Student: A glutamate on one helix of this site stands out, with both an arginine and a proline of the antibody against it. The target is a probable signal transduction protein with an Hpt domain, from Idiomarina.

Its sequence is: MSSNSAQIDFNRGLRHCDNQHSLYREVLNCYLEQFAPLLNTEDLLEDVEAARLKLHTLKSLSATIGATDLSLLAAQLFKDWQLKTYEQRIEAVTQVNAELAAVNEKIASYCNDVVPDD

The starting antibody Fv is: VH: QVQLVESGGGVVRPGRSLRLSCAASGFTVSNYRMNWVRQAPGKGLEWVAYILPSPNIKYYRDSVKGRFTISRDDSKNTLYLQMNSLRTEDTAVYYCARDVRYFFPDPKGDDDIAVWGLGTTVTVSS VL: DIVMTQSPLSLSVTPGEPASISCRSSQSLVNIFGYNSLDWYLQKPGHSPQLLIYLASERASGVPDRFSGSGSGTEYTLKISRVEAEDVGVYYCMQSLLSPATFGQGTKLEIK

Predicted structure:
């Protein structure tokens, strides 16, 4: 566990969106649209090119919204994907999905509790 | 084949309610952003509401907020729009639409990016 | 809400000739990755809208290459290199950067 306690830093995400709350909410909604269905291990195993793209997207969007630790996990999985055994891929995807589910929960709570006021 | 079919439109007086349905086939509605878009007679298109995949996040245009409710029934693979306190300015054809918001060009992307139903007509008049 | 303004609102074109439709937004539509969140739709008579162009310049699947989109920031253009009879209908630009998504007024294209 890193020294950073928050799974997502909403202030960092807001700064990435020039402190425009409406823009940040749209980015968060798009994140949920794409990643509320968690990573599917079988889908990732079927197509290496598609798997690498999905993991790269997760890395980039997670960094943008302020989920730095998840972004780092995704970056590592992206880097190492073809080097992992089947068993290692399953374990790594399980780890990423656990963090992703937690991030998704916080995004949903944030979007329900905060009304955009740009 | 991906398909959306709306129903539930009709003619009602101001202040009454209607519930629109959108039956989906070829995909699971709870995995997508689902939208209602309307078009008044002889006018342009106007977004009304959307609902995201789980968790169940919803957005409404200001003029319908508090009066309309978007929802879905996963067991029936159906999207709904409950329209209360209808006004004459709500008169329109209502379209159900599946849409995917893009940040980048979609490299996977020959799936139907935007799918619209045929529409159902709502007329609110005295 | 982001206001989308189209011009012209009506266009009459001889078959085989080019057509050009403009769309202006009240604020920049550039997203956080540098792409333009502007889509073009065609609504043929008696039909629901169909997507032609997304992200300002990307053709949707099945759209003929005579359709092209360009522009950035607040100004966008849809071009049809050679208009065909099947291109008749109303063209809408739509911004997808912020909720609510908003449409231009529409441009009706007719054949002379």
């Amino acid at each position: 566990m890193s020294s950073n306690s928050a799974q997502i830093d909403f202030n960092r995400g807001l700064r990435h969106c020039d402190n425009q709350h409406s823009l940040y909410r749209e980015v968060l909604n798009c994140y949920l649209e794409q990643f509320a269905p968690l990573l599917n291990t079988e889908d990732l195993l079927e197509d290496v090119e598609a798997a690498r793209l999905k993991l790269h997207t997760l890395k980039s969007l997670s960094a943008t919204i302020g989920a730095t630790d998840l972004s780092l996990l995704a970056a590592q999985l992206f880097k190492d994907w073809q080097l992992k055994t089947y068993e290692q891929r399953i374990e790594a995807v399980t780890q990423v999905n656990a963090e992703l589910a937690a991030v998704n929960e916080k995004i949903a709570s944030y979007c329900n509790d905060v009304v955009p006021d740009d | 084949q991906v398909q959306l079919v709306e129903s539930g439109g009709g003619v009602v007086r101001p202040g009454r309610s209607l519930r629109l349905s959108c039956a989906a086939s070829g995909f699971t509605v709870s995995n997508y952003r689902m939208n209602w878009v309307r078009q008044a007679p002889g006018k342009g298109l106007e977004w009304v509401a959307y609902i995201l995949p789980s968790p169940n996040i919803k957005y409404y245009r200001d003029s319908v907020k508090g009066r309309f409710t978007i929802s879905r029934d996963d067991s029936k693979n159906t999207l709904y729009l409950q329209m209360n306190s209808l006004r004459t300015e709500d008169t329109a054809v209502y379209y159900c639409a599946r849409d995917v918001r893009y940040f980048f060009p979609d490299p996977k992307g020959d799936d139907d990016i935007a799918v619209w139903g045929l529409g159902t007509t709502v007329t609110v008049s005295s | 809400d982001i206001v989308m303004t189209q011009s012209p609102l009506s266009l009459s074109v001889t078959p085989g000739e080019p057509a050009s439709i403009s769309c202006r937004s009240s604020q920049s539509l550039v997203n956080i990755f540098g792409y333009n969140s502007l889509d073009w739709y065609l609504q043929k008579p008696g039909h629901s809208p169909q997507l032609l162009i997304y992200l300002a310049s990307e053709r949707a699947s099945g759209v003929p290459d005579r359709f092209s989109g360009s522009g950035s920031g607040t100004e966008y253009t849809l071009k049809i290199s050679r208009v065909e009879a099947e291109d008749v209908g109303v063209y809408y630009c739509m911004q997808s950067l912020l909720s609510p998504a908003t449409f231009g007024q529409g441009t009706k294209l007719e054949i002379k």

How do they meet?

Tutor: Every structure and binding outcome here is computed, not measured. HC and LC mark the antibody's heavy and light chains, each numbered sequentially. Your glutamate is target E33, which forms a salt bridge with HC R33, while target E26 pairs with HC R101. CDR-H2 lies against target N29, L32 and A108, and the LC covers target L23, V27, L61 and T64.

Student: The starting design is the current lead, then. What does HC P53V/LC L98V do?

Tutor: It is predicted to weaken binding. HC P53 rests against target E33, and LC L98 against target L23. Valine may loosen CDR-H2 and shorten the reach of CDR-L3, but the design has no reliable pose to confirm either.

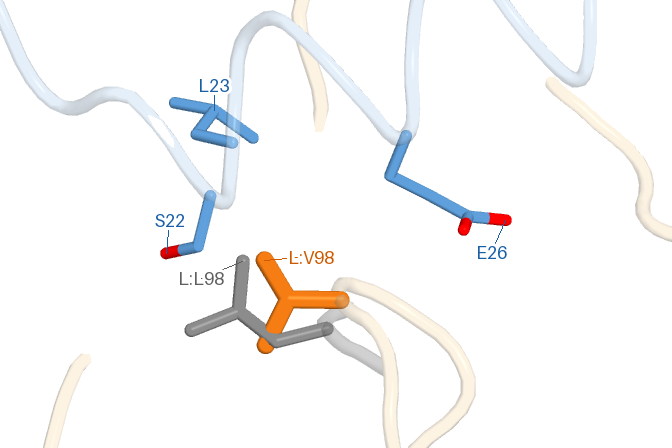
LC L98V near target S22, L23 and E26, with the old side chain gray, the new one orange and target residues blue. Here and below, any dashes link polar atoms that lie close in one sampled model; the description keeps to bonds found in a majority of the models.

Student: And HC N31F/R33Y, in CDR-H1?

Tutor: Predicted binding is much weaker. HC N31 only grazes target E33, whereas HC R33 pairs with its charge, which tyrosine cannot do. That loss is a plausible cause, though the new contacts are uncertain.

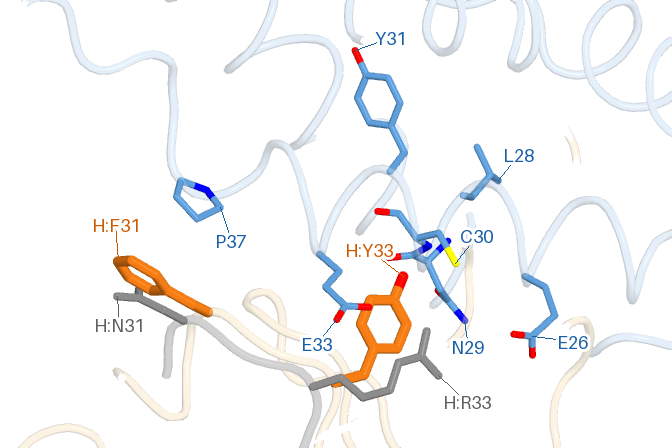
HC N31F/R33Y superimposed on the current lead's pose, near target E26, N29 and E33.

Student: What about HC R33N/R101Y?

Tutor: This is predicted to be very damaging. Neutral residues replace the arginines that pair with target E33 and E26, probably leaving this acidic helix face without partners. No dependable pose emerges.

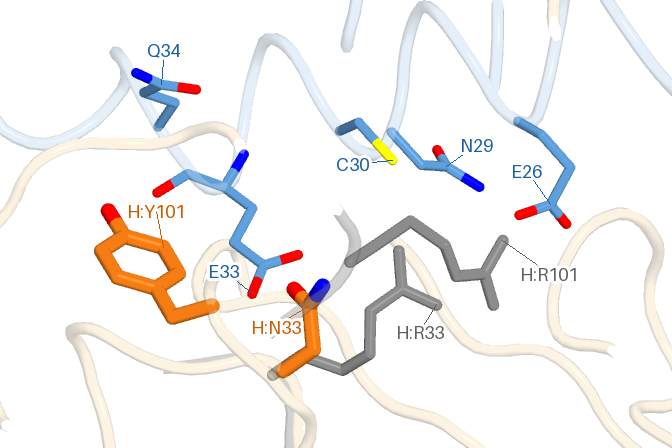
HC R33N/R101Y overlaid on the current lead's pose, beside target E26, C30 and E33.

Student: How does HC F103L/LC L98Q fare?

Tutor: The modelled interaction gets weaker. HC F103, in CDR-H3, lies against target C30 and L61. Leucine offers less surface there, and glutamine brings a polar group toward target L23. Either could matter, as the new arrangement is unresolved.

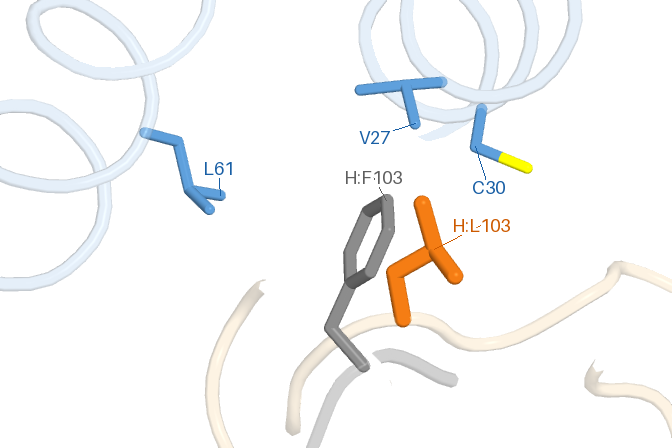
HC F103L with target V27, C30 and L61.

Student: Suppose that leucine comes within HC P55L/R101G/F103L?

Tutor: That design is less likely to bind, by the model, and cannot be placed with confidence. In the current lead, HC P55 touches target L32 and A108. Glycine at HC 101 gives up the salt bridge to target E26 and may make CDR-H3 floppier, but the effects can't be separated.

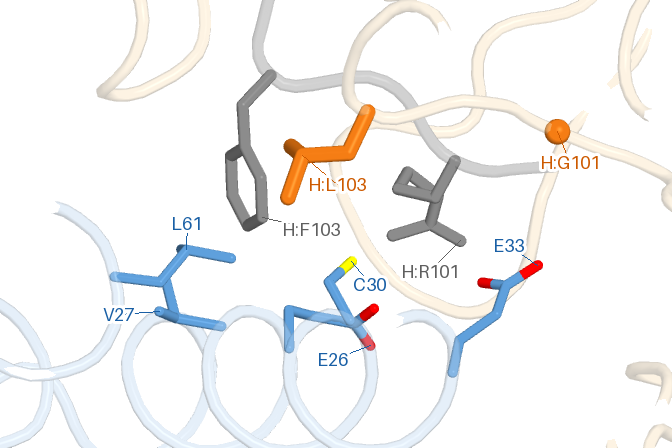
HC R101G/F103L near target E26, C30 and L61.

Student: What happens with HC P53A/V100Y/R101L?

Tutor: Predicted binding is far weaker. Leucine cannot pair with target E26, alanine removes the proline ring beside target E33, and tyrosine adds bulk where HC V100 only brushes that glutamate. Without a trustworthy pose, these remain possible reasons.

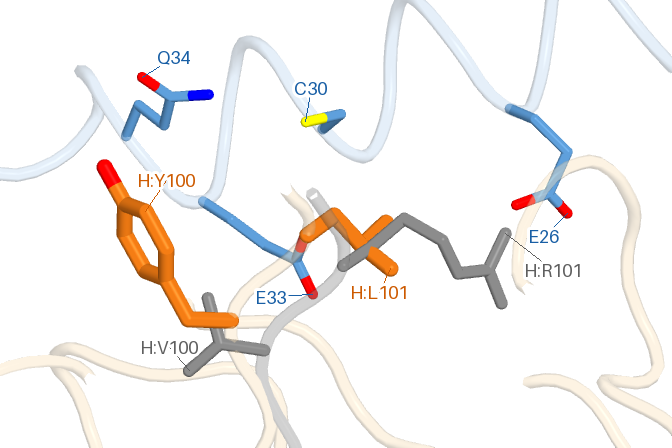
HC V100Y/R101L beside target E26, C30, E33 and Q34.

Student: And HC N31R/P53A with LC L98Y?

Tutor: The combination is predicted to weaken binding greatly. Another arginine near target E33 might look attractive, but HC P53 goes too, and tyrosine may fit poorly against target L23. The geometry is too uncertain to say which matters.

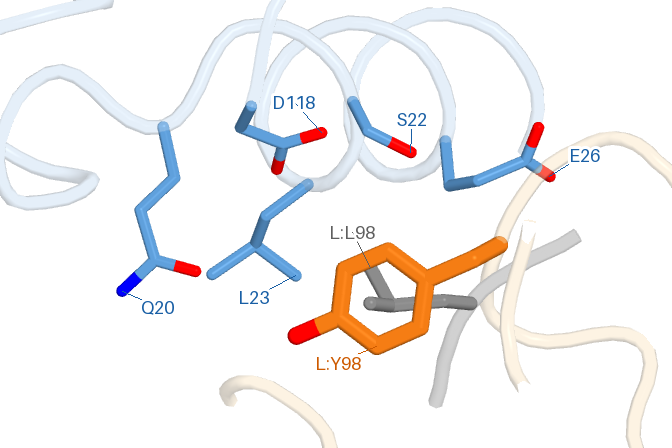
LC L98Y among target Q20, S22, L23 and E26.

Student: What of HC Y50K/P53F/F103Y?

Tutor: It is predicted to be damaging, with no settled pose. The tyrosine that hydrogen-bonds to target N29 is gone. Phenylalanine may also crowd target E33, and a hydroxyl at HC 103 may suit nonpolar target C30 and L61 poorly.

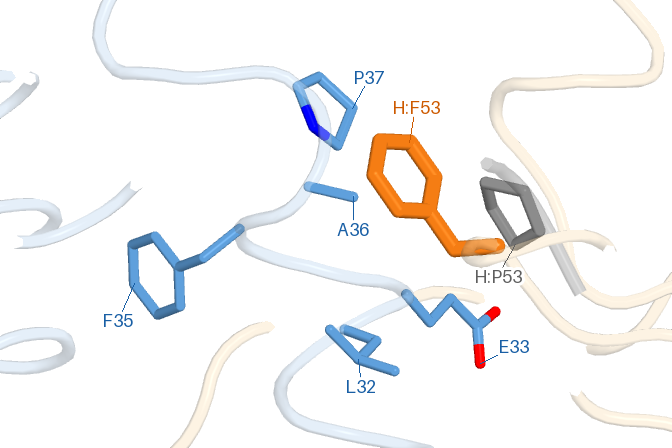
HC P53F placed on the current lead's pose, near target L32, E33 and A36.

Student: How about HC L52N/LC F33S?

Tutor: By the model, this is much less likely to bind. HC L52 leans on target N29, and LC F33, in CDR-L1, on target L61. Polar replacements presumably sacrifice that packing, although their own contacts are unknown.

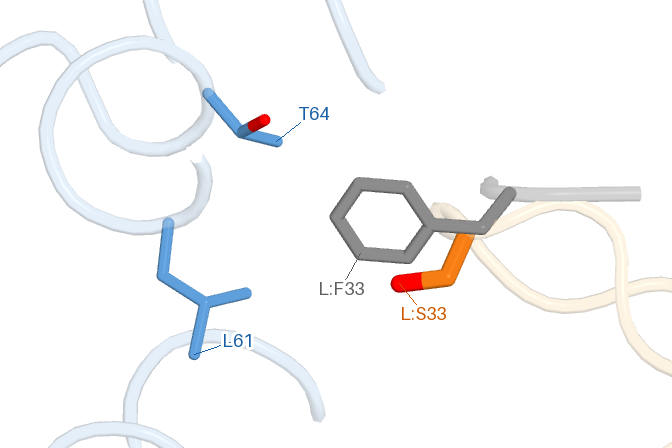
LC F33S overlaid on the current lead's pose, with target L61 and T64.

Student: What does HC S54L/D106E do?

Tutor: It is predicted to strengthen binding. HC S54 hardly reaches target A36, but leucine settles against both target L32 and A36. HC D106 has no lasting contact, and glutamate just brushes target L53. The added nonpolar packing seems the likelier cause, though neither mutation appears alone. Both carry forward in the current lead.

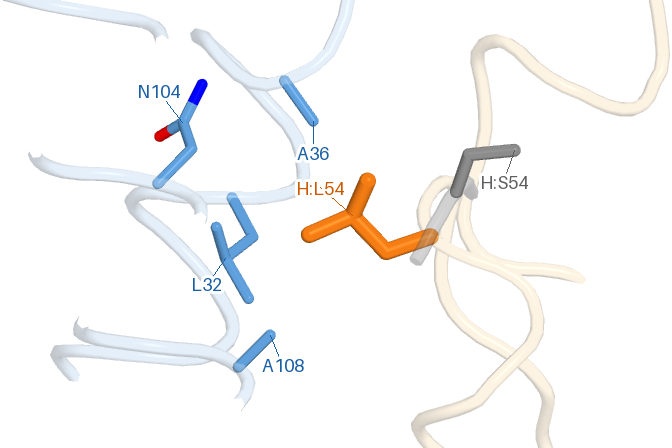
HC S54L with target L32, A36, N104 and A108.

Student: On that background, what about HC Y50F/R101L?

Tutor: The modelled interaction gets much weaker, so the current lead stays. Phenylalanine lacks the hydroxyl for bonding to target N29, and leucine lacks the charge for target E26. No clear pose results, but nonpolar groups seem poor substitutes here.

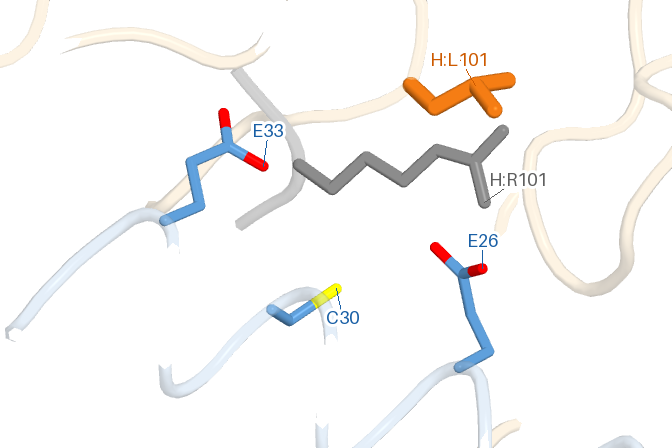
HC R101L superimposed on the current lead's pose, near target E26, C30 and E33.

Student: And HC R101K/D110P?

Tutor: This is predicted to be advantageous, and becomes the current lead. Lysine keeps the positive charge, yet loses the salt bridge to target E26 and only skims target E33. HC 110 makes no persistent contact before or after. Elsewhere, HC F104 gains packing against target C30 and a backbone hydrogen bond to target Q34, while HC P105 meets target L61. The pair may reshape CDR-H3.

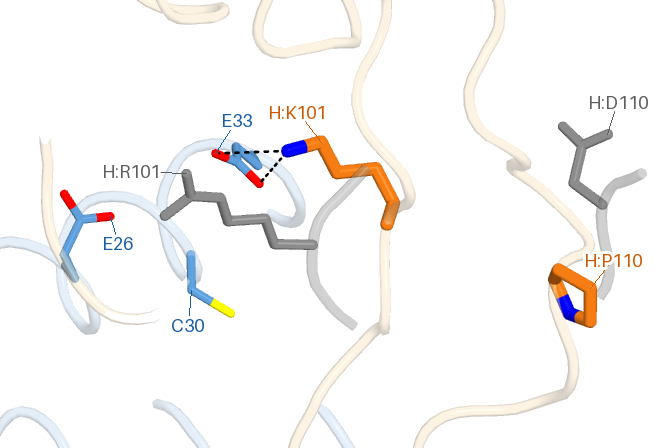
HC R101K/D110P, shown with target E26, C30 and E33.

Student: What comes of HC V29F/P55M with LC L98I?

Tutor: Predicted binding is stronger, and all three join the current lead. HC P55 has no stable contact by this stage, whereas methionine reaches target L32, A36, N104, E105 and A108. Its neighbour HC L54 trades target L32 and N104 for P37. HC 29 holds no contact either way. LC I98 keeps leucine's packing with target S22 and L23, though LC S99 loses its backbone hydrogen bond to target E26. A flexible methionine spanning two helices is an appealing explanation, but it isn't tested alone.

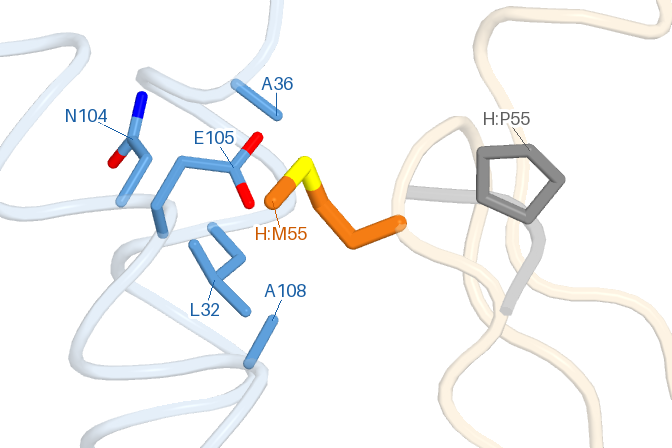
HC P55M among target L32, A36, N104, E105 and A108.

Student: How does HC I57V/Y102L fare?

Tutor: It is predicted to weaken binding sharply. The shorter valine keeps target A108 and C111 but loses target L32. Neither residue at HC 102 holds a contact, yet HC F104 lets go of target C30 and Q34, and LC I32 of target C17. Perhaps the tyrosine supports the shape of CDR-H3.

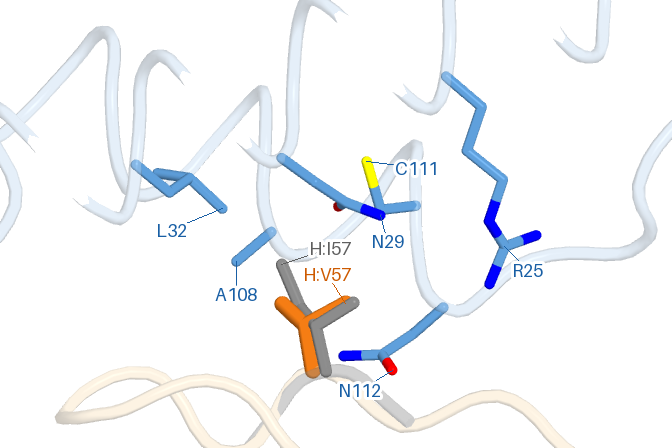
HC I57V near target L32, A108 and C111.

Student: Which design is best overall?

Tutor: The one carrying HC V29F/S54L/P55M/R101K/D106E/D110P and LC L98I. Its predicted binding is far stronger than the starting design's, with moderate confidence in the interface.

Its sequence is: VH: QVQLVESGGGVVRPGRSLRLSCAASGFTFSNYRMNWVRQAPGKGLEWVAYILPLMNIKYYRDSVKGRFTISRDDSKNTLYLQMNSLRTEDTAVYYCARDVKYFFPEPKGPDDIAVWGLGTTVTVSS VL: DIVMTQSPLSLSVTPGEPASISCRSSQSLVNIFGYNSLDWYLQKPGHSPQLLIYLASERASGVPDRFSGSGSGTEYTLKISRVEAEDVGVYYCMQSLISPATFGQGTKLEIK

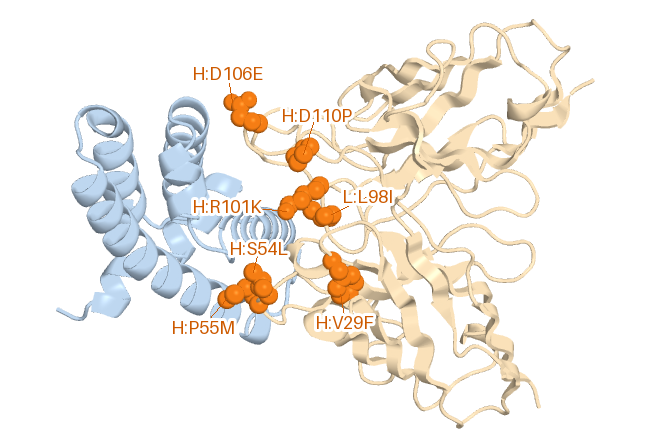
The whole final complex, with the target pale blue, the binder pale orange and side chains that differ from the start as orange spheres.

Student: So what does this target want from a binder?

Tutor: The predictions favor a polar centre with nonpolar packing on either side. In the centre, HC R33 pairs with target E26 and E33, and HC Y50 hydrogen-bonds to target N29, with HC L52 and P53 alongside. On one side, sizeable aliphatic side chains at HC 54, 55 and 57 cover target L32, A36 and A108. On the other, HC F104 and P105 meet target C30 and L61, while hydrophobic LC I32, F33 and I98 cover target L23, V27 and L61.

They favor arginine or lysine at HC 101, although its salt bridge appears dispensable. They disfavor designs that neutralize HC 33 or 101, replace HC Y50 or P53, or make the packing residues smaller or more polar. Since the mutations always come in groups, each preference is an inference.